Interviewer: The target is a putative addiction module antidote protein from an unclassified Methylobacterium.

Target sequence: MAIETQPWDAAEVLNTPADIAAYLDTYLEDGTQEEVLRALNTIARSKGMSALARETGISREALYKAFSDNGNPTLDTLLRVLKAFGVRLAVAA

Starting binder sequence: SAKEKFFRKVFYMMADKVQEFEQEKGGIIGFEEFKDEFDKQFPKIVARVKKYVAENPGQEPVDVTKEDEDFYYKLFYKFFFNKLFPGEPVNQ

Every structure and outcome here is computed, and none rests on a binding measurement.

What does the first round, A15D, do to the binder?

Designer: It is predicted to weaken binding greatly. Ala15, in the binder's first helix, rests against the target's Trp8 and hydrogen-bonds to it through its backbone. The aspartate variant cannot be placed reliably on the target. A charged group probably fits badly so close to that aromatic ring.

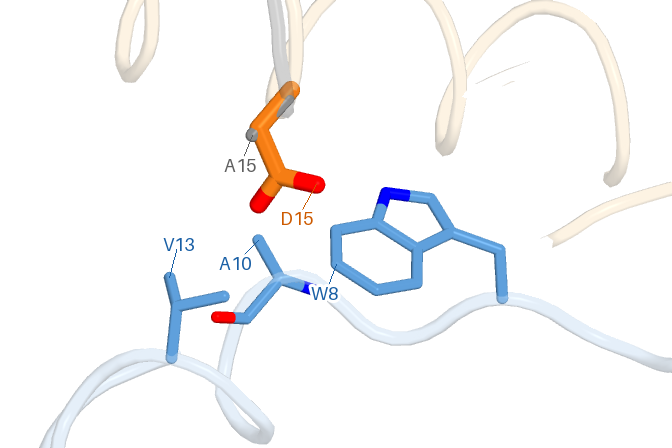
A15D laid onto the earlier design's pose beside target Trp8, Ala10 and Val13, with the old side chain gray, the new one orange and target residues blue. Throughout, dashed lines are the polar contacts of just the one model drawn; a bond that most other predictions lack is treated as absent in the text.

Interviewer: And V18I, a turn further along that helix?

Designer: Predicted binding is essentially unchanged. Valine and isoleucine both lie against the target's Trp8. Both are branched and nonpolar, and the extra carbon seems to add little. The starting design remains the reference, the best so far.

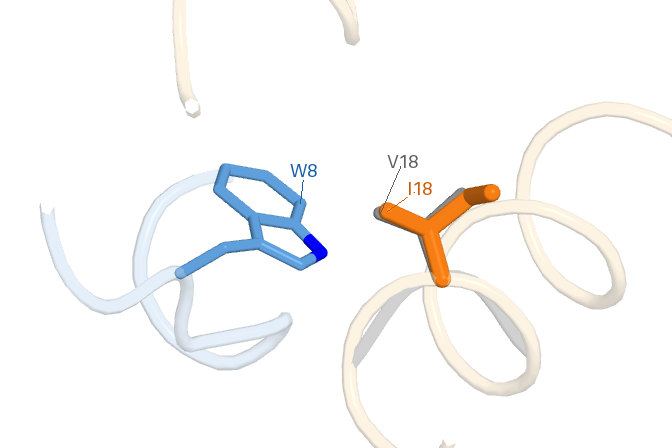
V18I beside target Trp8.

Interviewer: What about E88Q, in the binder's tail?

Designer: The predicted effect is neutral, so Glu88 stays. Glutamine touches the target's Ile3 as glutamate does, which suggests the charge matters little to this contact.

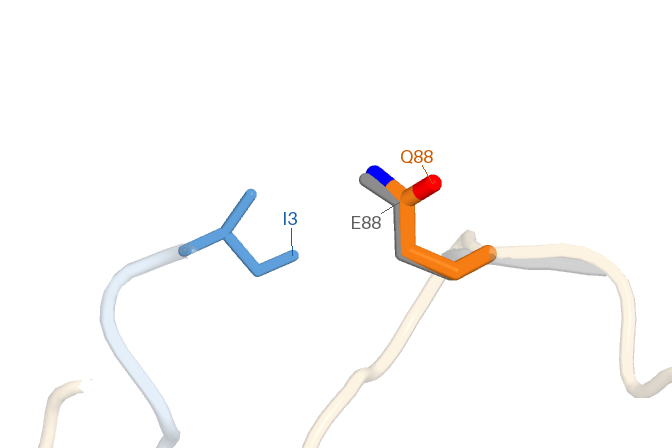
E88Q beside target Ile3.

Interviewer: How does R8I+M13F+D16N+P86A fare?

Designer: It underperforms in silico by a wide margin. In the first helix, Ile8 only grazes the target's Ala22, where arginine makes solid contact. In the tail, Ala86 similarly loses most of proline's contact with target Gln6. Phe13 still covers target Thr26 and Tyr27, and Asn16 keeps the hydrogen bonds to target Tyr23 and Tyr27. Elsewhere, the binder's Tyr12 gains a backbone hydrogen bond to Tyr27, while its Gln19 loses one to target Asp9. No single replacement can be blamed, and none is kept.

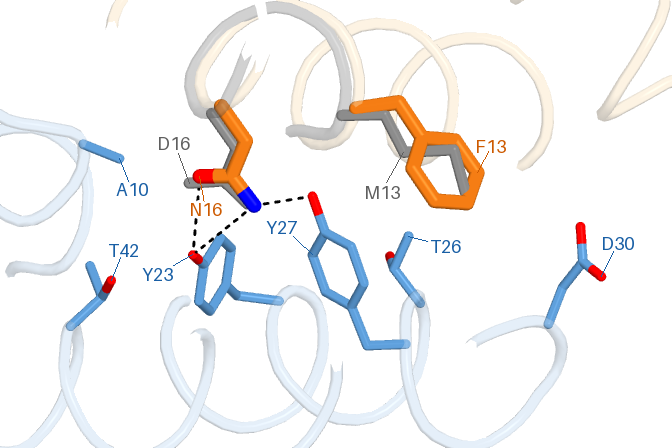
D16N and M13F near target Tyr23, Thr26 and Tyr27.

Interviewer: Next is V18E+G30Y+F79L+L84Q.

Designer: The set is predicted to destabilize the complex severely, leaving no dependable binding geometry. In the reference, Val18 and the third helix's Phe79 both contact target Trp8. Leu84 lies on target Thr5 and pairs its backbone with Gln6, while the loop residue Gly30 skims the target's N-terminus. Putting charged or polar groups into nonpolar positions is a plausible cause, though these replacements cannot be separated.

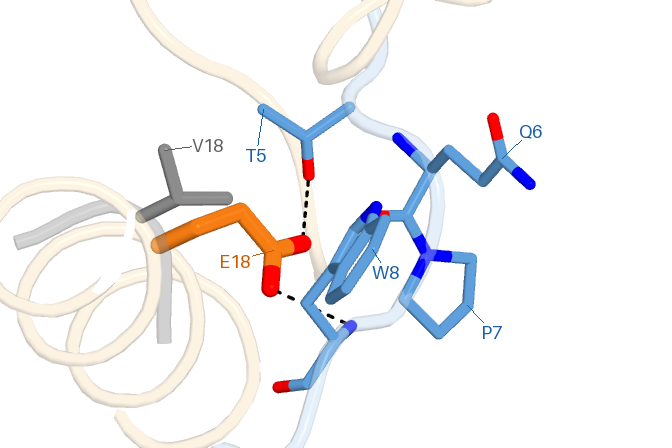
V18E near target Thr5, Gln6, Pro7 and Trp8.

Interviewer: What happens with R48Y, in the second helix?

Designer: Predicted binding is sharply reduced. The binder's Arg48 forms salt bridges with target Asp30 and Glu35, and a hydrogen bond to the Asp30 backbone. With tyrosine, the arrangement of the complex becomes uncertain. This acidic patch appears to need the positive charge, which tyrosine cannot supply.

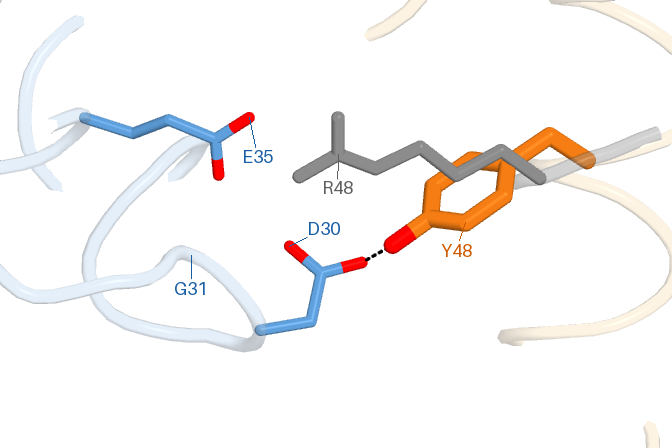
R48Y near target Asp30, Gly31 and Glu35.

Interviewer: And R8F, in the first helix?

Designer: It performs about like the reference in silico and is not adopted. Phenylalanine gives up arginine's contact with target Ala22, and the binder's Arg48 loses its hydrogen bond to the Asp30 backbone. Meanwhile, binder Lys5 gains a salt bridge to target Glu29, and Lys9 a hydrogen bond to the backbone of target Thr26. These shifts may cancel out.

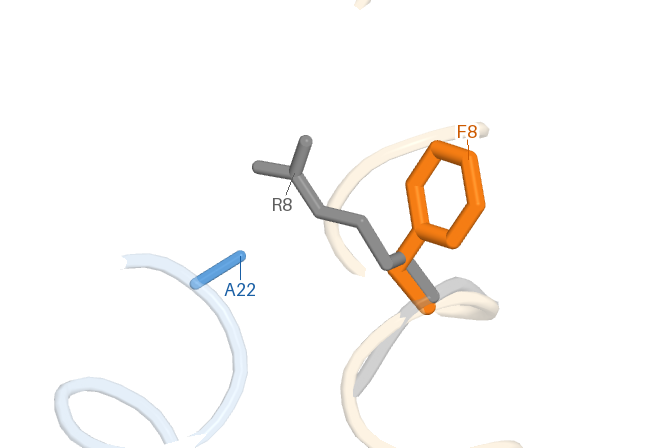
R8F near target Ala22.

Interviewer: What does A15L do?

Designer: The predicted effect is negative. Leucine contacts target Trp8 and also reaches Val13, but the backbone hydrogen bond to Trp8 disappears. Other contacts go too: binder Lys9 with target Thr26, Tyr12 with Val13, and Gln19's hydrogen bond to Asp9. Together with the aspartate result, this suggests that a larger side chain keeps the helix from seating closely. Ala15 stays.

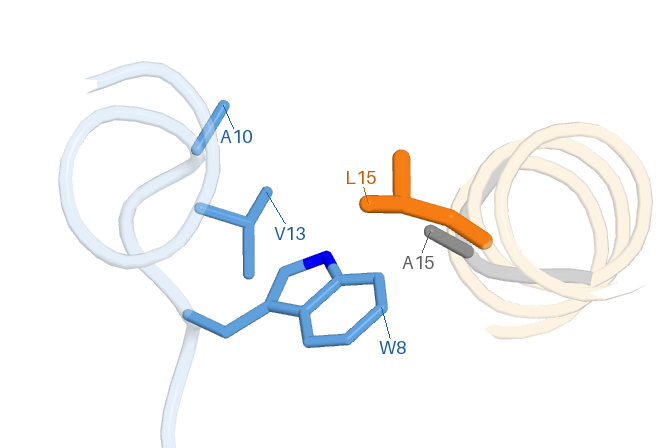
A15L beside target Trp8, Ala10 and Val13.

Interviewer: How about Y12F+Q19L+E22L+Q59Y?

Designer: That combination is predicted to weaken binding drastically, and no trustworthy complex emerges. In the reference, the binder's Tyr12 sits against target Val13, Ala22 and Tyr23. Its Gln19 hydrogen-bonds to target Asp9 and the Ala10 backbone, and its Glu22 to target Thr5. Gln59, in a loop, only brushes target Glu29. Leucine side chains cannot make those hydrogen bonds, a possible explanation that this round cannot isolate.

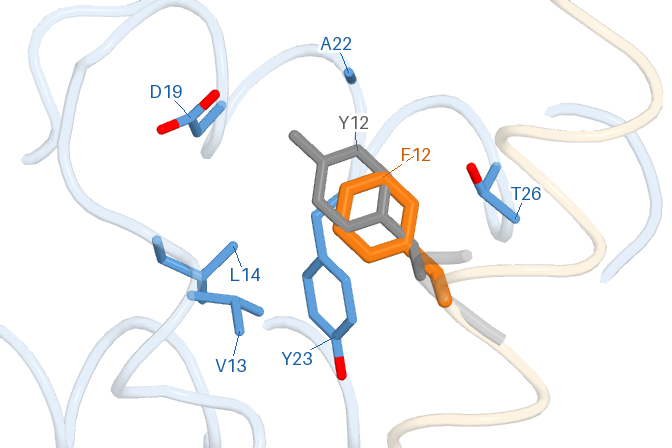
Y12F near target Val13, Ala22 and Tyr23.

Interviewer: What comes of F71Y, in the third helix?

Designer: It outperforms the reference in silico and takes its place. Neither phenylalanine nor tyrosine has a lasting contact with the target here, so the contacts do not explain the gain.

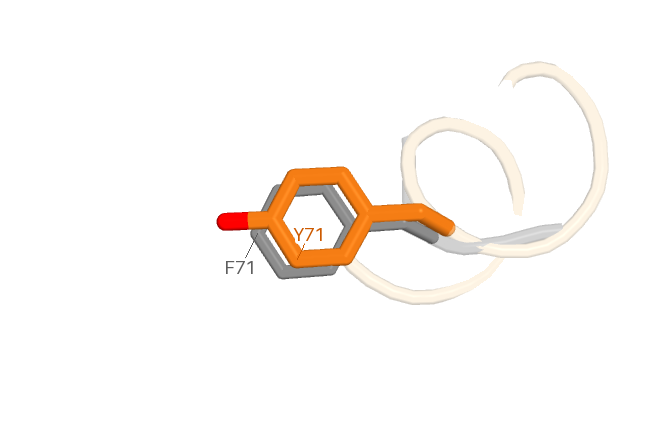
F71Y, with no target residue close enough to be drawn.

Interviewer: Then I28P, in the loop after the first helix?

Designer: It is predicted to destabilize the complex, so Ile28 stays. Isoleucine contacts target Ala2, and proline extends that to Ile3 and Glu4. However, the neighboring Gly27 loses its backbone hydrogen bonds to target Thr5, and the binder's Glu22 no longer nestles against that threonine. Proline restricts backbone shape and probably pulls the loop out of alignment, at a cost that extra contact does not repay.

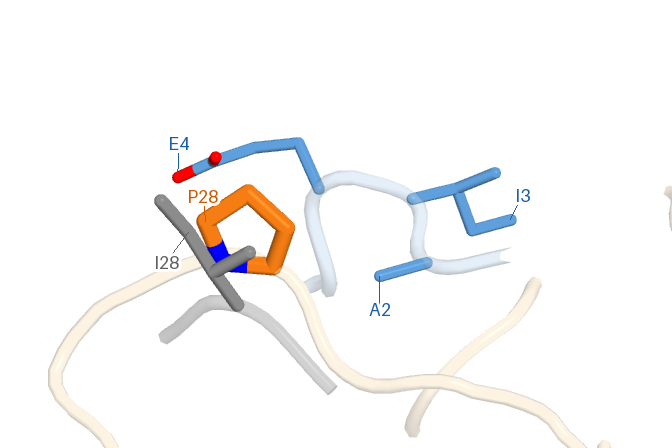
I28P beside target Ala2, Ile3 and Glu4.

Interviewer: What about E22Q, late in the first helix?

Designer: Predicted binding is improved, and this becomes the reference. Glutamine keeps glutamate's hydrogen bond to target Thr5, adds hydrogen bonds to the backbone of Gln6 and Trp8, and rests against Pro7. An amide can both donate and accept, whereas a charged carboxylate only accepts, so it likely suits this exposed backbone better. The gain comes despite the binder's Lys83 losing its salt bridge to target Glu12, and Glu88 slipping away from target Ile3.

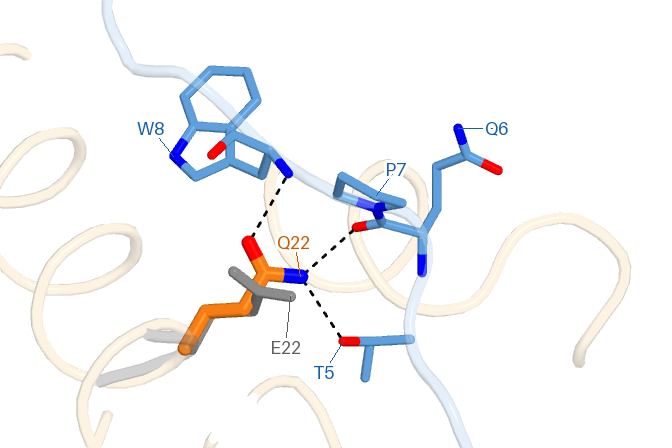
E22Q beside target Thr5, Gln6, Pro7 and Trp8.

Interviewer: How does Y12F do by itself?

Designer: Predicted binding holds about steady, and the reference is unchanged. Phenylalanine keeps the contacts with target Val13, Ala22 and Tyr23 and also reaches Leu14. The ring appears to do the work in this largely nonpolar patch, with the hydroxyl dispensable.

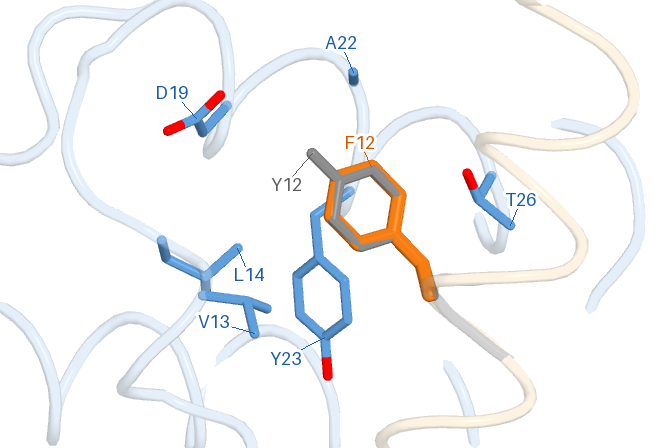
Y12F near target Val13, Leu14, Ala22 and Tyr23.

Interviewer: And F31I, in the second helix?

Designer: There is no appreciable predicted effect, so Phe31 stays. Isoleucine loses the ring's contact with target Ile3 and just brushes Met1. The binder's Glu88 regains contact with Ile3, which may compensate.

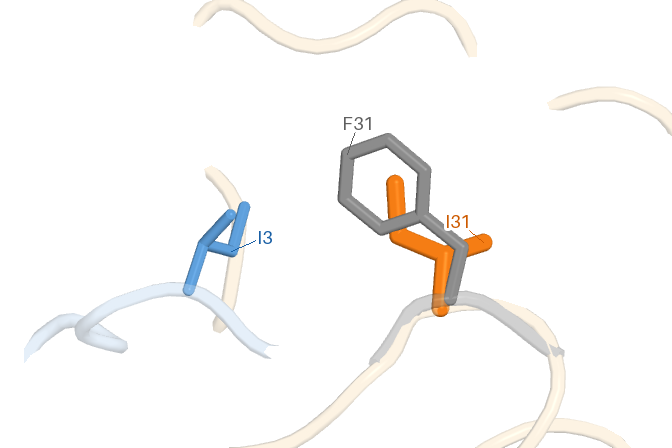
F31I near target Ile3.

Interviewer: What is the result of Y12F+P43N+D63N+E88Y?

Designer: The set is predicted to strengthen binding, and all of it enters the reference. Phe12 covers the same target residues as tyrosine. Position 43, in the second helix, and position 63, in a loop, have no persistent target contact before or after. Tyr88 settles against target Ile3, which glutamate hardly reaches, and an aromatic ring suits that nonpolar partner. Since Y12F alone is neutral, the other replacements probably contribute, but none can be singled out.

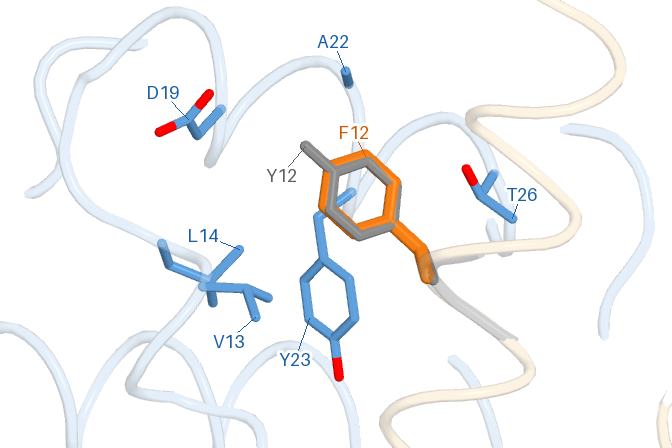
Y12F near target Val13, Ala22 and Tyr23.

Interviewer: And K9Y+G30L+K83T+F85L?

Designer: The predicted effect is strongly negative, so the set is dropped. In the first helix, Tyr9 trades lysine's salt bridge with target Glu29 for hydrogen bonds to Asp25 and Glu29. Leu30 makes firmer contact with target Met1 and Ala2, Thr83 still meets Trp8, and Leu85 still meets Ile3 and Thr5. The binder's Gln19 gains contact with target Ala10, but Ala15 and Gln22 lose their hydrogen bonds to Trp8, and Gln22 leaves Pro7. The lost salt bridge and the looser hold around Trp8 may both matter, though the blame cannot be divided.

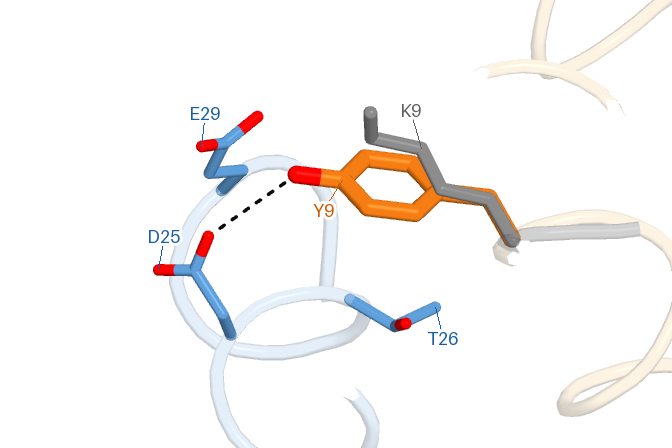
K9Y near target Asp25, Thr26 and Glu29.

Interviewer: Which design is best overall?

Designer: The one carrying Y12F+E22Q+P43N+D63N+F71Y+E88Y. It far outperforms the starting design in silico, and its interface is predicted with confidence.

Final binder sequence: SAKEKFFRKVFFMMADKVQEFQQEKGGIIGFEEFKDEFDKQFNKIVARVKKYVAENPGQEPVNVTKEDEDYYYKLFYKFFFNKLFPGYPVNQ

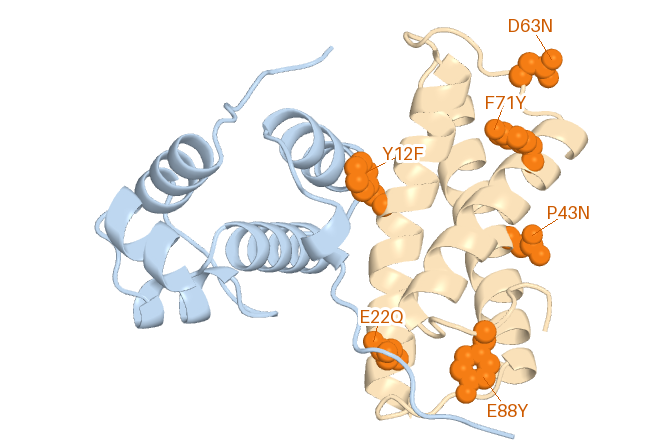
The whole final complex, with the target pale blue, the binder pale orange and side chains that differ from the start as orange spheres.

Interviewer: What does this target want from a binder?

Designer: The predictions favor a close fit around the target's Trp8: a small alanine at binder position 15, nonpolar side chains at 18, 79, 80 and 84, and Lys83 alongside. Valine and isoleucine serve equally at 18.

Along the target's extended N-terminal stretch, they favor hydrogen bonding, from glutamines at binder positions 19 and 22 and from the backbone of Gly27, Ile29 and Leu84. The binder's Phe31, Phe85 and Tyr88 cover target Ile3, although position 31 tolerates isoleucine.

Against the target's helices, the favored design has an aromatic ring at 12, Phe11 on Val13, Met13 on Thr26 and Tyr27, and Asp16 hydrogen-bonding to Tyr23 and Tyr27. Positive charge faces the acidic patch, with binder Arg48 at Asp30 and Glu35, and Lys9 at Glu29. Of these, only Arg48 is tested alone. Tyr71 is also favored, for no reason visible at the interface.

The predictions argue against bulk or charge at 15, proline at 28, and giving up the arginine at 48. More broadly, they disfavor extra contact gained at the expense of backbone hydrogen bonds.